# Fitting a nanobody to a Breoghania DUF6455 protein

An isoleucine sits in the loop that begins our target, a DUF6455 domain-containing protein from Breoghania. Nearby, helices offer a largely hydrophobic surface with a few charged residues.

Target: MGILKHAGDHMQMMGEMMRQTDIDVSKAGGPSGDAFLRGSIVRCLFCKHGDECRSWLAEGHEHSEPPAFCRNAGRFESFREAL

Starting nanobody: QVQLQESGGGLVQAGDSLRLSCAASGRGFLIIAMGWFRQAPGKEREFVAASFDDTYYADSVKGRFTISRNNAKNTVYLQMNSLKPEDTAVYYCVADVVDLERRYSIFELTSYWGQGTQVTVSS

In silico complex, binder last:
């Protein structure tokens, strides 16, 4: 059991966001991949759009672009394009 | 793979202060939160304080204990002021981390616990 339920909830939402929007974490290798993951995690953990994110994910947006409210939207798009 | 090393415990008198430290070591991880739990003899382990996006405290220690951290050293501190005999316990450092070396596991927080440091407050 972790210290904070809030952190665990946001990590699960980030994972589902990445899955639905086709961000493949296995391609985040090396120092630049580590920096991408660290920055993405921090943005999601301190994100205040948790309720909106949960609702969006529950609608099932498989293979879509990340929503505009997501603090990681631009980062995910840039990550995919750089591959 | 993450190791936590507590220090700073000891025997003190009621009203004294004590500062606990906990250093996390290892590589390939991101520390999400660090904190402290304590366990007195014959009691259940209880939450004391945590540092995440903000600081959090159990009601029994608010105003007396202060958690802080040095991110460059992956170290968390617990400043314990106005100690009472009721604060006597083994204090455990805990860290919730993400393992960056196992990419498919980055969405699961793993908790690592220290071995504990004894704090004894005599009247």
């Amino acid at each position: 059991m972790g210290i904070l339920k809030h952190a665990g909830d946001h990590m699960q939402m980030m994972g589902e966001m990445m899955r639905q929007t086709d961000i493949d974490v296995s391609k985040a290798g090396g120092p630049s991949g580590d920096a991408f993951l660290r920055g993405s995690i921090v943005r999601c953990l301190f994100c205040k759009h948790g309720d909106e994110c949960r609702s969006w994910l529950a609608e099932g947006h498989e293979h879509s672009e990340p929503p505009a409210f997501c603090r990681n939207a631009g980062r995910f798009e840039s990550f995919r394009e750089a591959l | 793979q993450v190791q936590l090393q507590e220090s700073g415990g000891g025997l003190v008198q009621a009203g004294d202060s004590l500062r606990l430290s906990c250093a996390a070591s290892g590589r390939g991880f991101l520390i999400i939160a660090m904190g402290w739990f304590r366990q007195a003899p014959g009691k259940e382990r209880e939450f004391v304080a945590a540092s995440f996006d903000d600081t959090y405290y159990a009601d029994s220690v608010k105003g007396r204990f202060t958690i802080s951290r040095n991110n460059a050293k992956n170290t968390v501190y617990l400043q314990m002021n106005s100690l009472k005999p009721e604060d006597t316990a083994v204090y455990y450092c805990v860290a919730d981390v993400v393992d960056l070396e196992r990419r498919y596991s980055i969405f699961e927080l793993t908790s690592y616990w220290g071995q504990g440091t004894q704090v004894t407050v005599s009247s």

All structures and outcomes here are computed predictions, and none is an experimental measurement. Numbering is sequential along each chain.

## Round 1: Ala95Trp

Q: What does Ala95Trp do in the nanobody's CDR3?

A: It is predicted to be tolerated, with no clear gain, so the starting design remains the running best. Both residues only graze target Ile3, suggesting that the added ring finds little to grip.

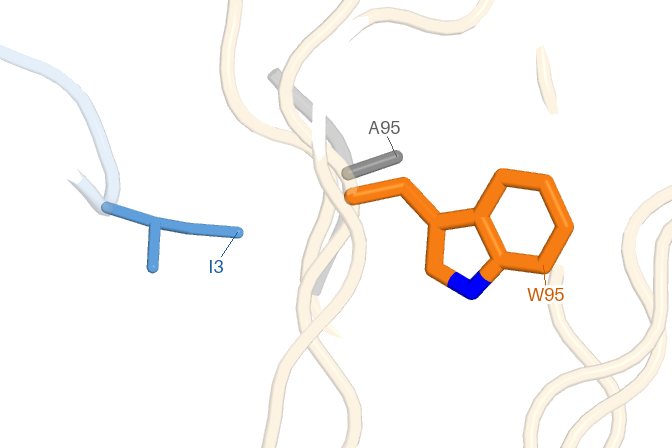
Ala95Trp beside target Ile3, with the old side chain gray, the new one orange and the target blue. Dashes in these pictures mark polar contacts in a single prediction; the text goes by what most predictions agree on, which may be fewer bonds.

## Round 2: Ile32Arg

Q: How does Ile32Arg fare in CDR1?

A: Predicted binding is far weaker. Isoleucine rests against target Leu45, whereas the variant cannot be placed reliably. A charge probably suits this hydrophobic patch poorly.

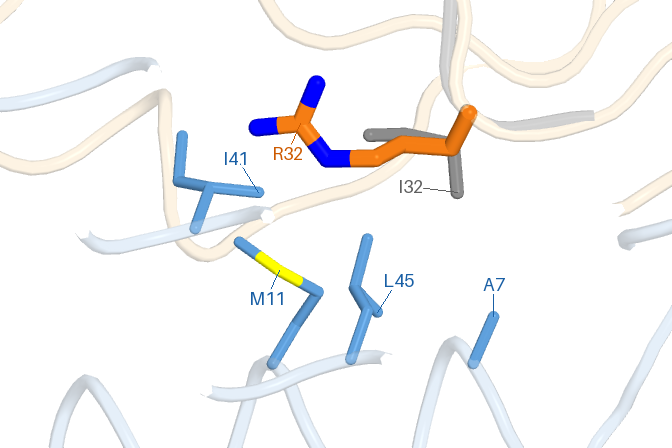
Ile32Arg laid onto the earlier pose, near target Ala7, Met11, Ile41 and Leu45.

## Round 3: Phe29Ile and Ile32Val

Q: What if Phe29Ile and Ile32Val trim CDR1?

A: The result is a better predicted binder and becomes the running best. Phe29 hardly reaches target Arg38, while Ile29 makes a backbone hydrogen bond to it. Val32 preserves the hydrophobic contact with target Leu45. Neither mutation can be credited alone.

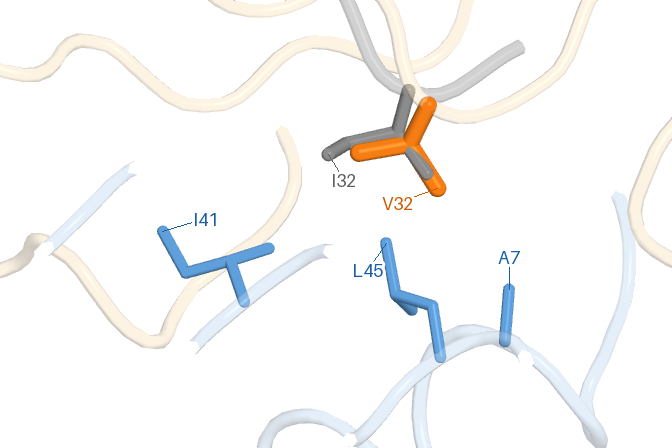
Ile32Val near target Ala7, Ile41 and Leu45.

## Round 4: Phe107Ile and Leu109Arg

Q: What follows from Phe107Ile and Leu109Arg in CDR3?

A: The variant is much less likely to bind, by the model. Phe107 lies against target Met14, Gly15, Met18 and Val25, and Leu109 against target Ala7 and Met11. Afterwards no convincing complex forms, perhaps from losing the ring, burying a charge, or both.

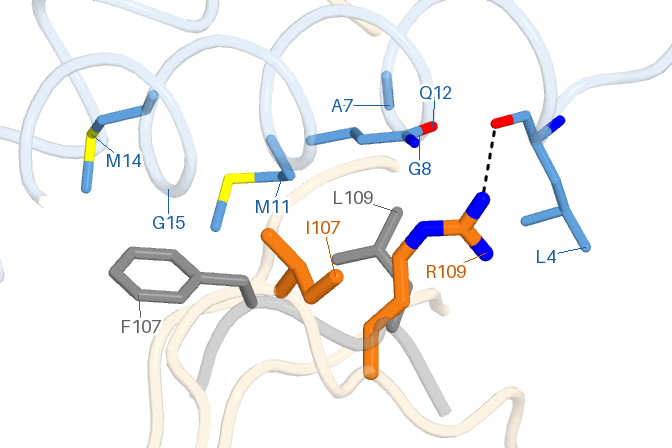
Phe107Ile and Leu109Arg near target Ala7, Met11, Met14 and Gly15.

## Round 5: Phe52Ala and Ile106Pro

Q: What about Phe52Ala in CDR2 with Ile106Pro in CDR3?

A: Predicted binding is stronger, and both are carried forward. Phe52 meets target Leu4, His6, Ala7 and Leu45; Ala52 meets Phe46 instead. Position 106 trades target Leu37 for Gln12. The nanobody shifts, bringing its Val32 and Ala33 onto target Leu4, though its Asp53 loses a hydrogen bond to target His6. Less bulk, a stiffer loop, or both may permit this new seating.

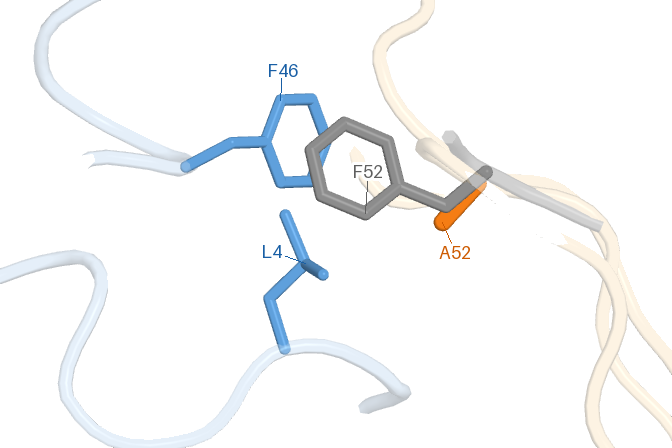
Phe52Ala near target Leu4 and Phe46, with the old binder laid onto the new pose.

## Round 6: Ala52Pro and Arg103Leu

Q: How do Ala52Pro in CDR2 and Arg103Leu in CDR3 play out?

A: Together they are predicted to be severely damaging, leaving no dependable pose. Arg103 forms a salt bridge with target Asp34, hydrogen-bonds to the backbone of target Ala28 and touches target Leu37. Leucine can supply neither polar bond, although proline might also distort CDR2.

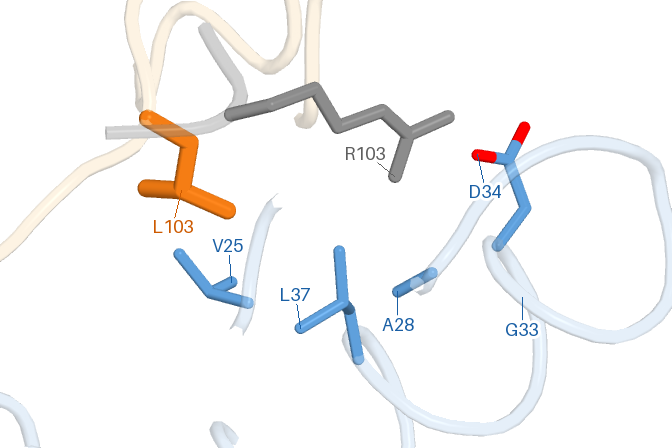
Arg103Leu near target Ala28, Asp34 and Leu37.

## Round 7: Leu100Asp

Q: What does Leu100Asp bring to CDR3?

A: It gives a far poorer predicted binder, whose placement is uncertain. Leu100 leans on target Arg38. An acid might seem a natural partner, but arginine also has a hydrocarbon stem, and nonpolar packing may matter more here.

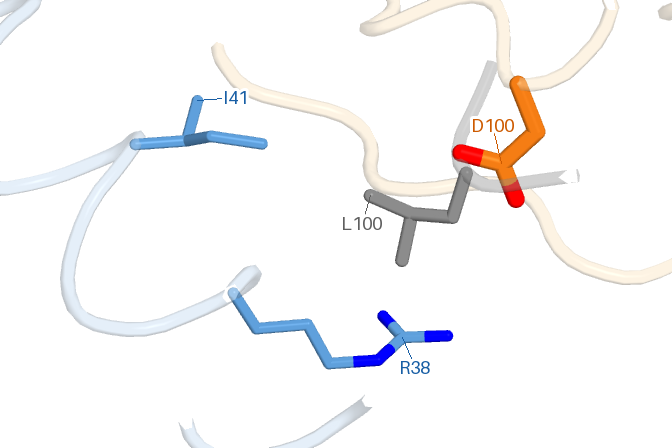
Leu100Asp laid onto the earlier pose, beside target Arg38 and Ile41.

## Round 8: Tyr104Ala

Q: What happens when Tyr104Ala removes a CDR3 ring?

A: The mutation is predicted to be advantageous and joins the running best. Tyrosine and alanine both merely brush target Val25, so the contacts do not explain the gain.

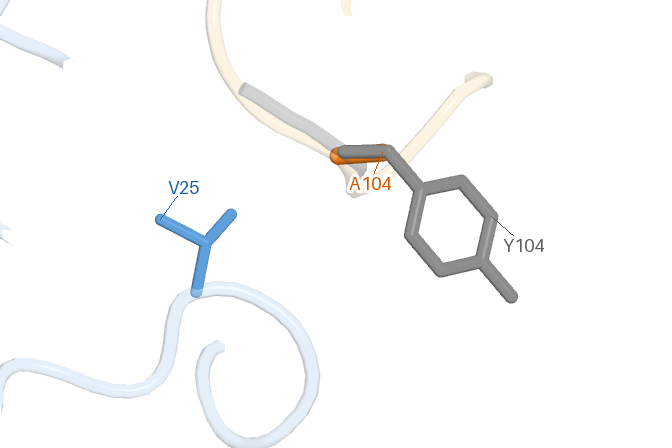
Tyr104Ala beside target Val25.

## Round 9: Gly35Phe and Leu109Phe

Q: What if Gly35Phe and Leu109Phe add rings to CDR1 and CDR3?

A: Predicted binding is much weaker, and no trustworthy arrangement emerges. Gly35 scarcely meets target Ile3, while Leu109 fits against target Ala7 and Leu45. Either position may lack room for phenylalanine.

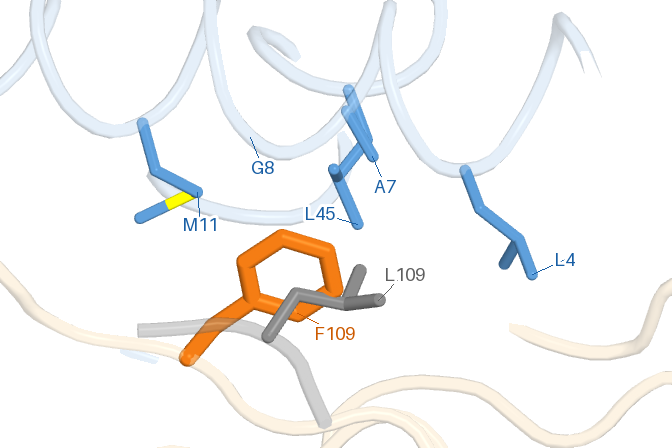
Leu109Phe near target Leu4, Ala7, Met11 and Leu45.

## Round 10: Ala50Phe

Q: How does CDR2 respond to Ala50Phe?

A: This variant is a poorer predicted binder, so alanine stays. Both side chains contact target Ile3. Crowding is possible, but the contacts reveal no clear cause.

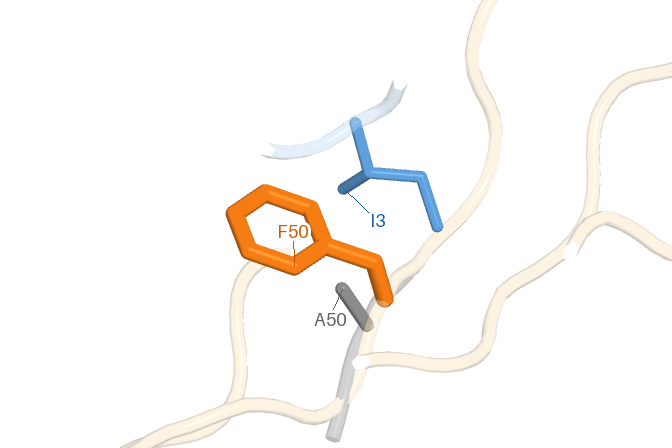
Ala50Phe beside target Ile3.

## Round 11: Asp53Gly

Q: Further along CDR2, what does Asp53Gly do?

A: By the model, the nanobody becomes far less likely to bind. Asp53 sits against target Phe46, which glycine hardly reaches. Binder Leu30, Ala50 and Leu109 also lose target Arg38, Ile3 and Leu45, respectively. A more flexible loop may unsettle the wider interface.

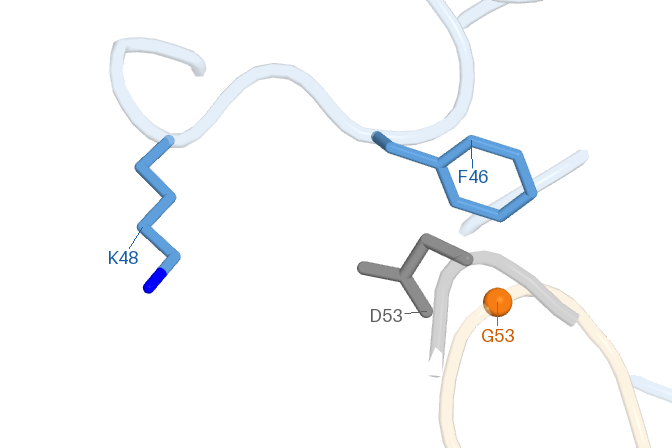
Asp53Gly near target Phe46 and Lys48.

## Round 12: Leu30Gly and Ser105Glu

Q: What comes of Leu30Gly in CDR1 with Ser105Glu in CDR3?

A: The pair is predicted to be very damaging. Leu30 covers target Arg38, Ile41 and Val42, whereas glycine only skims Arg38. Glu105 meets target Gly15 more closely than serine does, but binder Leu100 and Pro106 lose their packing. Removing leucine's hydrophobic surface is a plausible cause, though it is not tested alone.

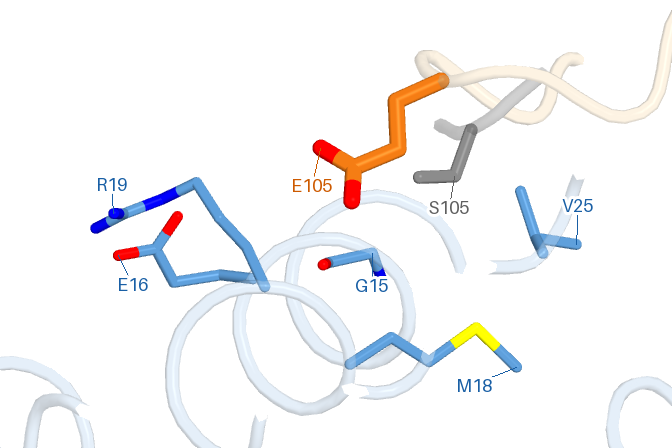
Ser105Glu near target Gly15, Glu16, Arg19 and Val25.

## Round 13: Phe107Val

Q: What is the effect of Phe107Val in CDR3?

A: Predicted binding is weaker. Phe107 spans target Met14, Val25, Leu37 and Ile41, while valine reaches Met11 and Ile41. Though still hydrophobic, valine is probably too short to fill the same space.

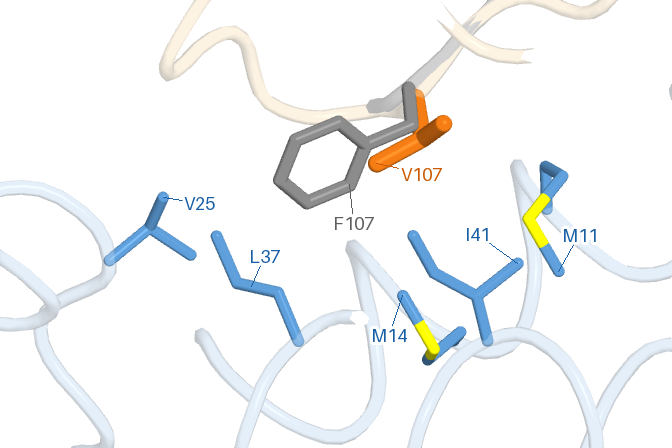
Phe107Val among target Met11, Met14, Val25, Leu37 and Ile41.

## Round 14: Ile29Phe and Ser105Gly

Q: What if Ile29Phe restores a CDR1 ring while Ser105Gly alters CDR3?

A: A much poorer predicted binder results. Position 29 keeps its backbone hydrogen bond to target Arg38, so that bond does not require isoleucine. Position 105 stays at the fringe of target Val25, but binder Pro106 loses target Gln12. Glycine may loosen CDR3, yet these small changes leave the large drop mostly unexplained.

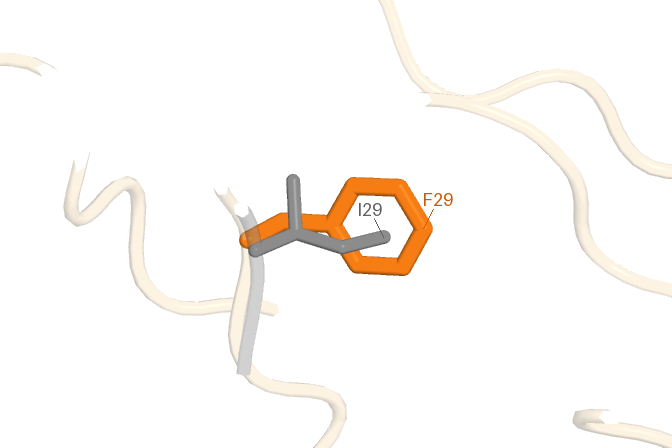
Ile29Phe, with no target residue close enough to draw.

## Round 15: Ala52Ile

Q: How does Ala52Ile fare in CDR2?

A: It is predicted to be highly damaging. Position 52 leaves target Phe46 for Ile3 and His6. Binder Val32 and Ala33 lose target Leu4, and Ala33 also loses Ile3. As in round 5, a small residue here seems to let CDR1 approach the target's opening loop.

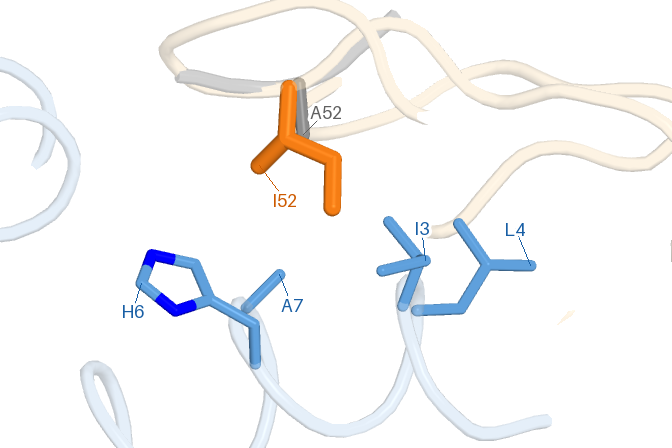
Ala52Ile near target Ile3, Leu4, His6 and Ala7, with the old binder laid onto the new pose.

## Round 16: Pro106Lys

Q: What does Pro106Lys do in CDR3?

A: It makes predicted binding far weaker. Proline nestles against target Gln12, whereas lysine finds no lasting partner, and binder Leu109 loses target Leu45. Proline's restricted backbone may help hold the loop in shape.

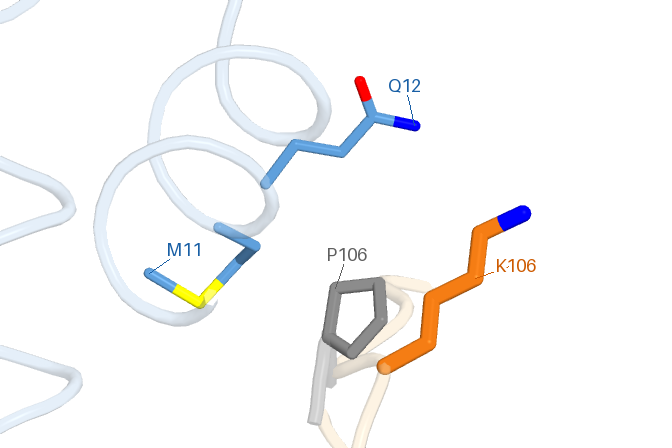
Pro106Lys near target Met11 and Gln12.

## What this target wants

The overall best design comes from round 8 and carries Phe29Ile, Ile32Val, Phe52Ala, Tyr104Ala and Ile106Pro. It is a far better predicted binder than the start, although confidence in its modelled interface is only moderate.

Its sequence: QVQLQESGGGLVQAGDSLRLSCAASGRGILIVAMGWFRQAPGKEREFVAASADDTYYADSVKGRFTISRNNAKNTVYLQMNSLKPEDTAVYYCVADVVDLERRASPFELTSYWGQGTQVTVSS

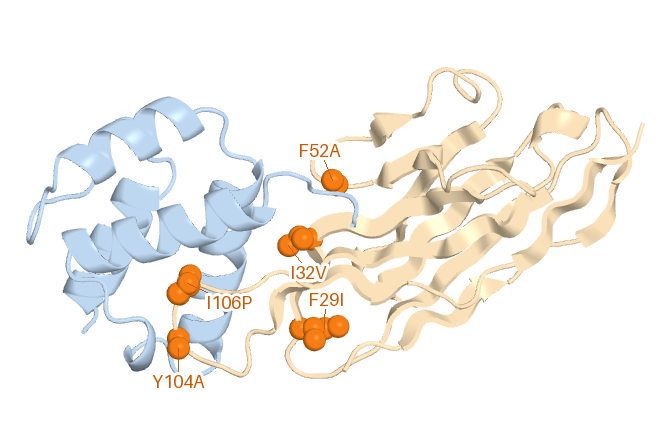
The whole final complex, with the target pale blue, the binder pale orange and side chains that differ from the start as orange spheres.

The predictions favor hydrophobic side chains against the target's helices: binder Leu30 and Leu100 at target Arg38, Val32 and Leu109 at target Leu45, and an aromatic ring at 107 spanning target Met14 and Ile41. Binder Asp53 is preferred to glycine beside target Phe46. Polar bonds appear to position the nanobody, with its Arg103 pairing with target Asp34. Its Asp96 and Trp113 bond to the backbone of the target's opening loop, though neither is varied here.

Elsewhere, the predictions favor compact residues: alanine at binder positions 50, 52 and 104, and proline at 106. They argue against arginine at 32, aspartate at 100, lysine at 106, and extra CDR2 bulk around target Ile3.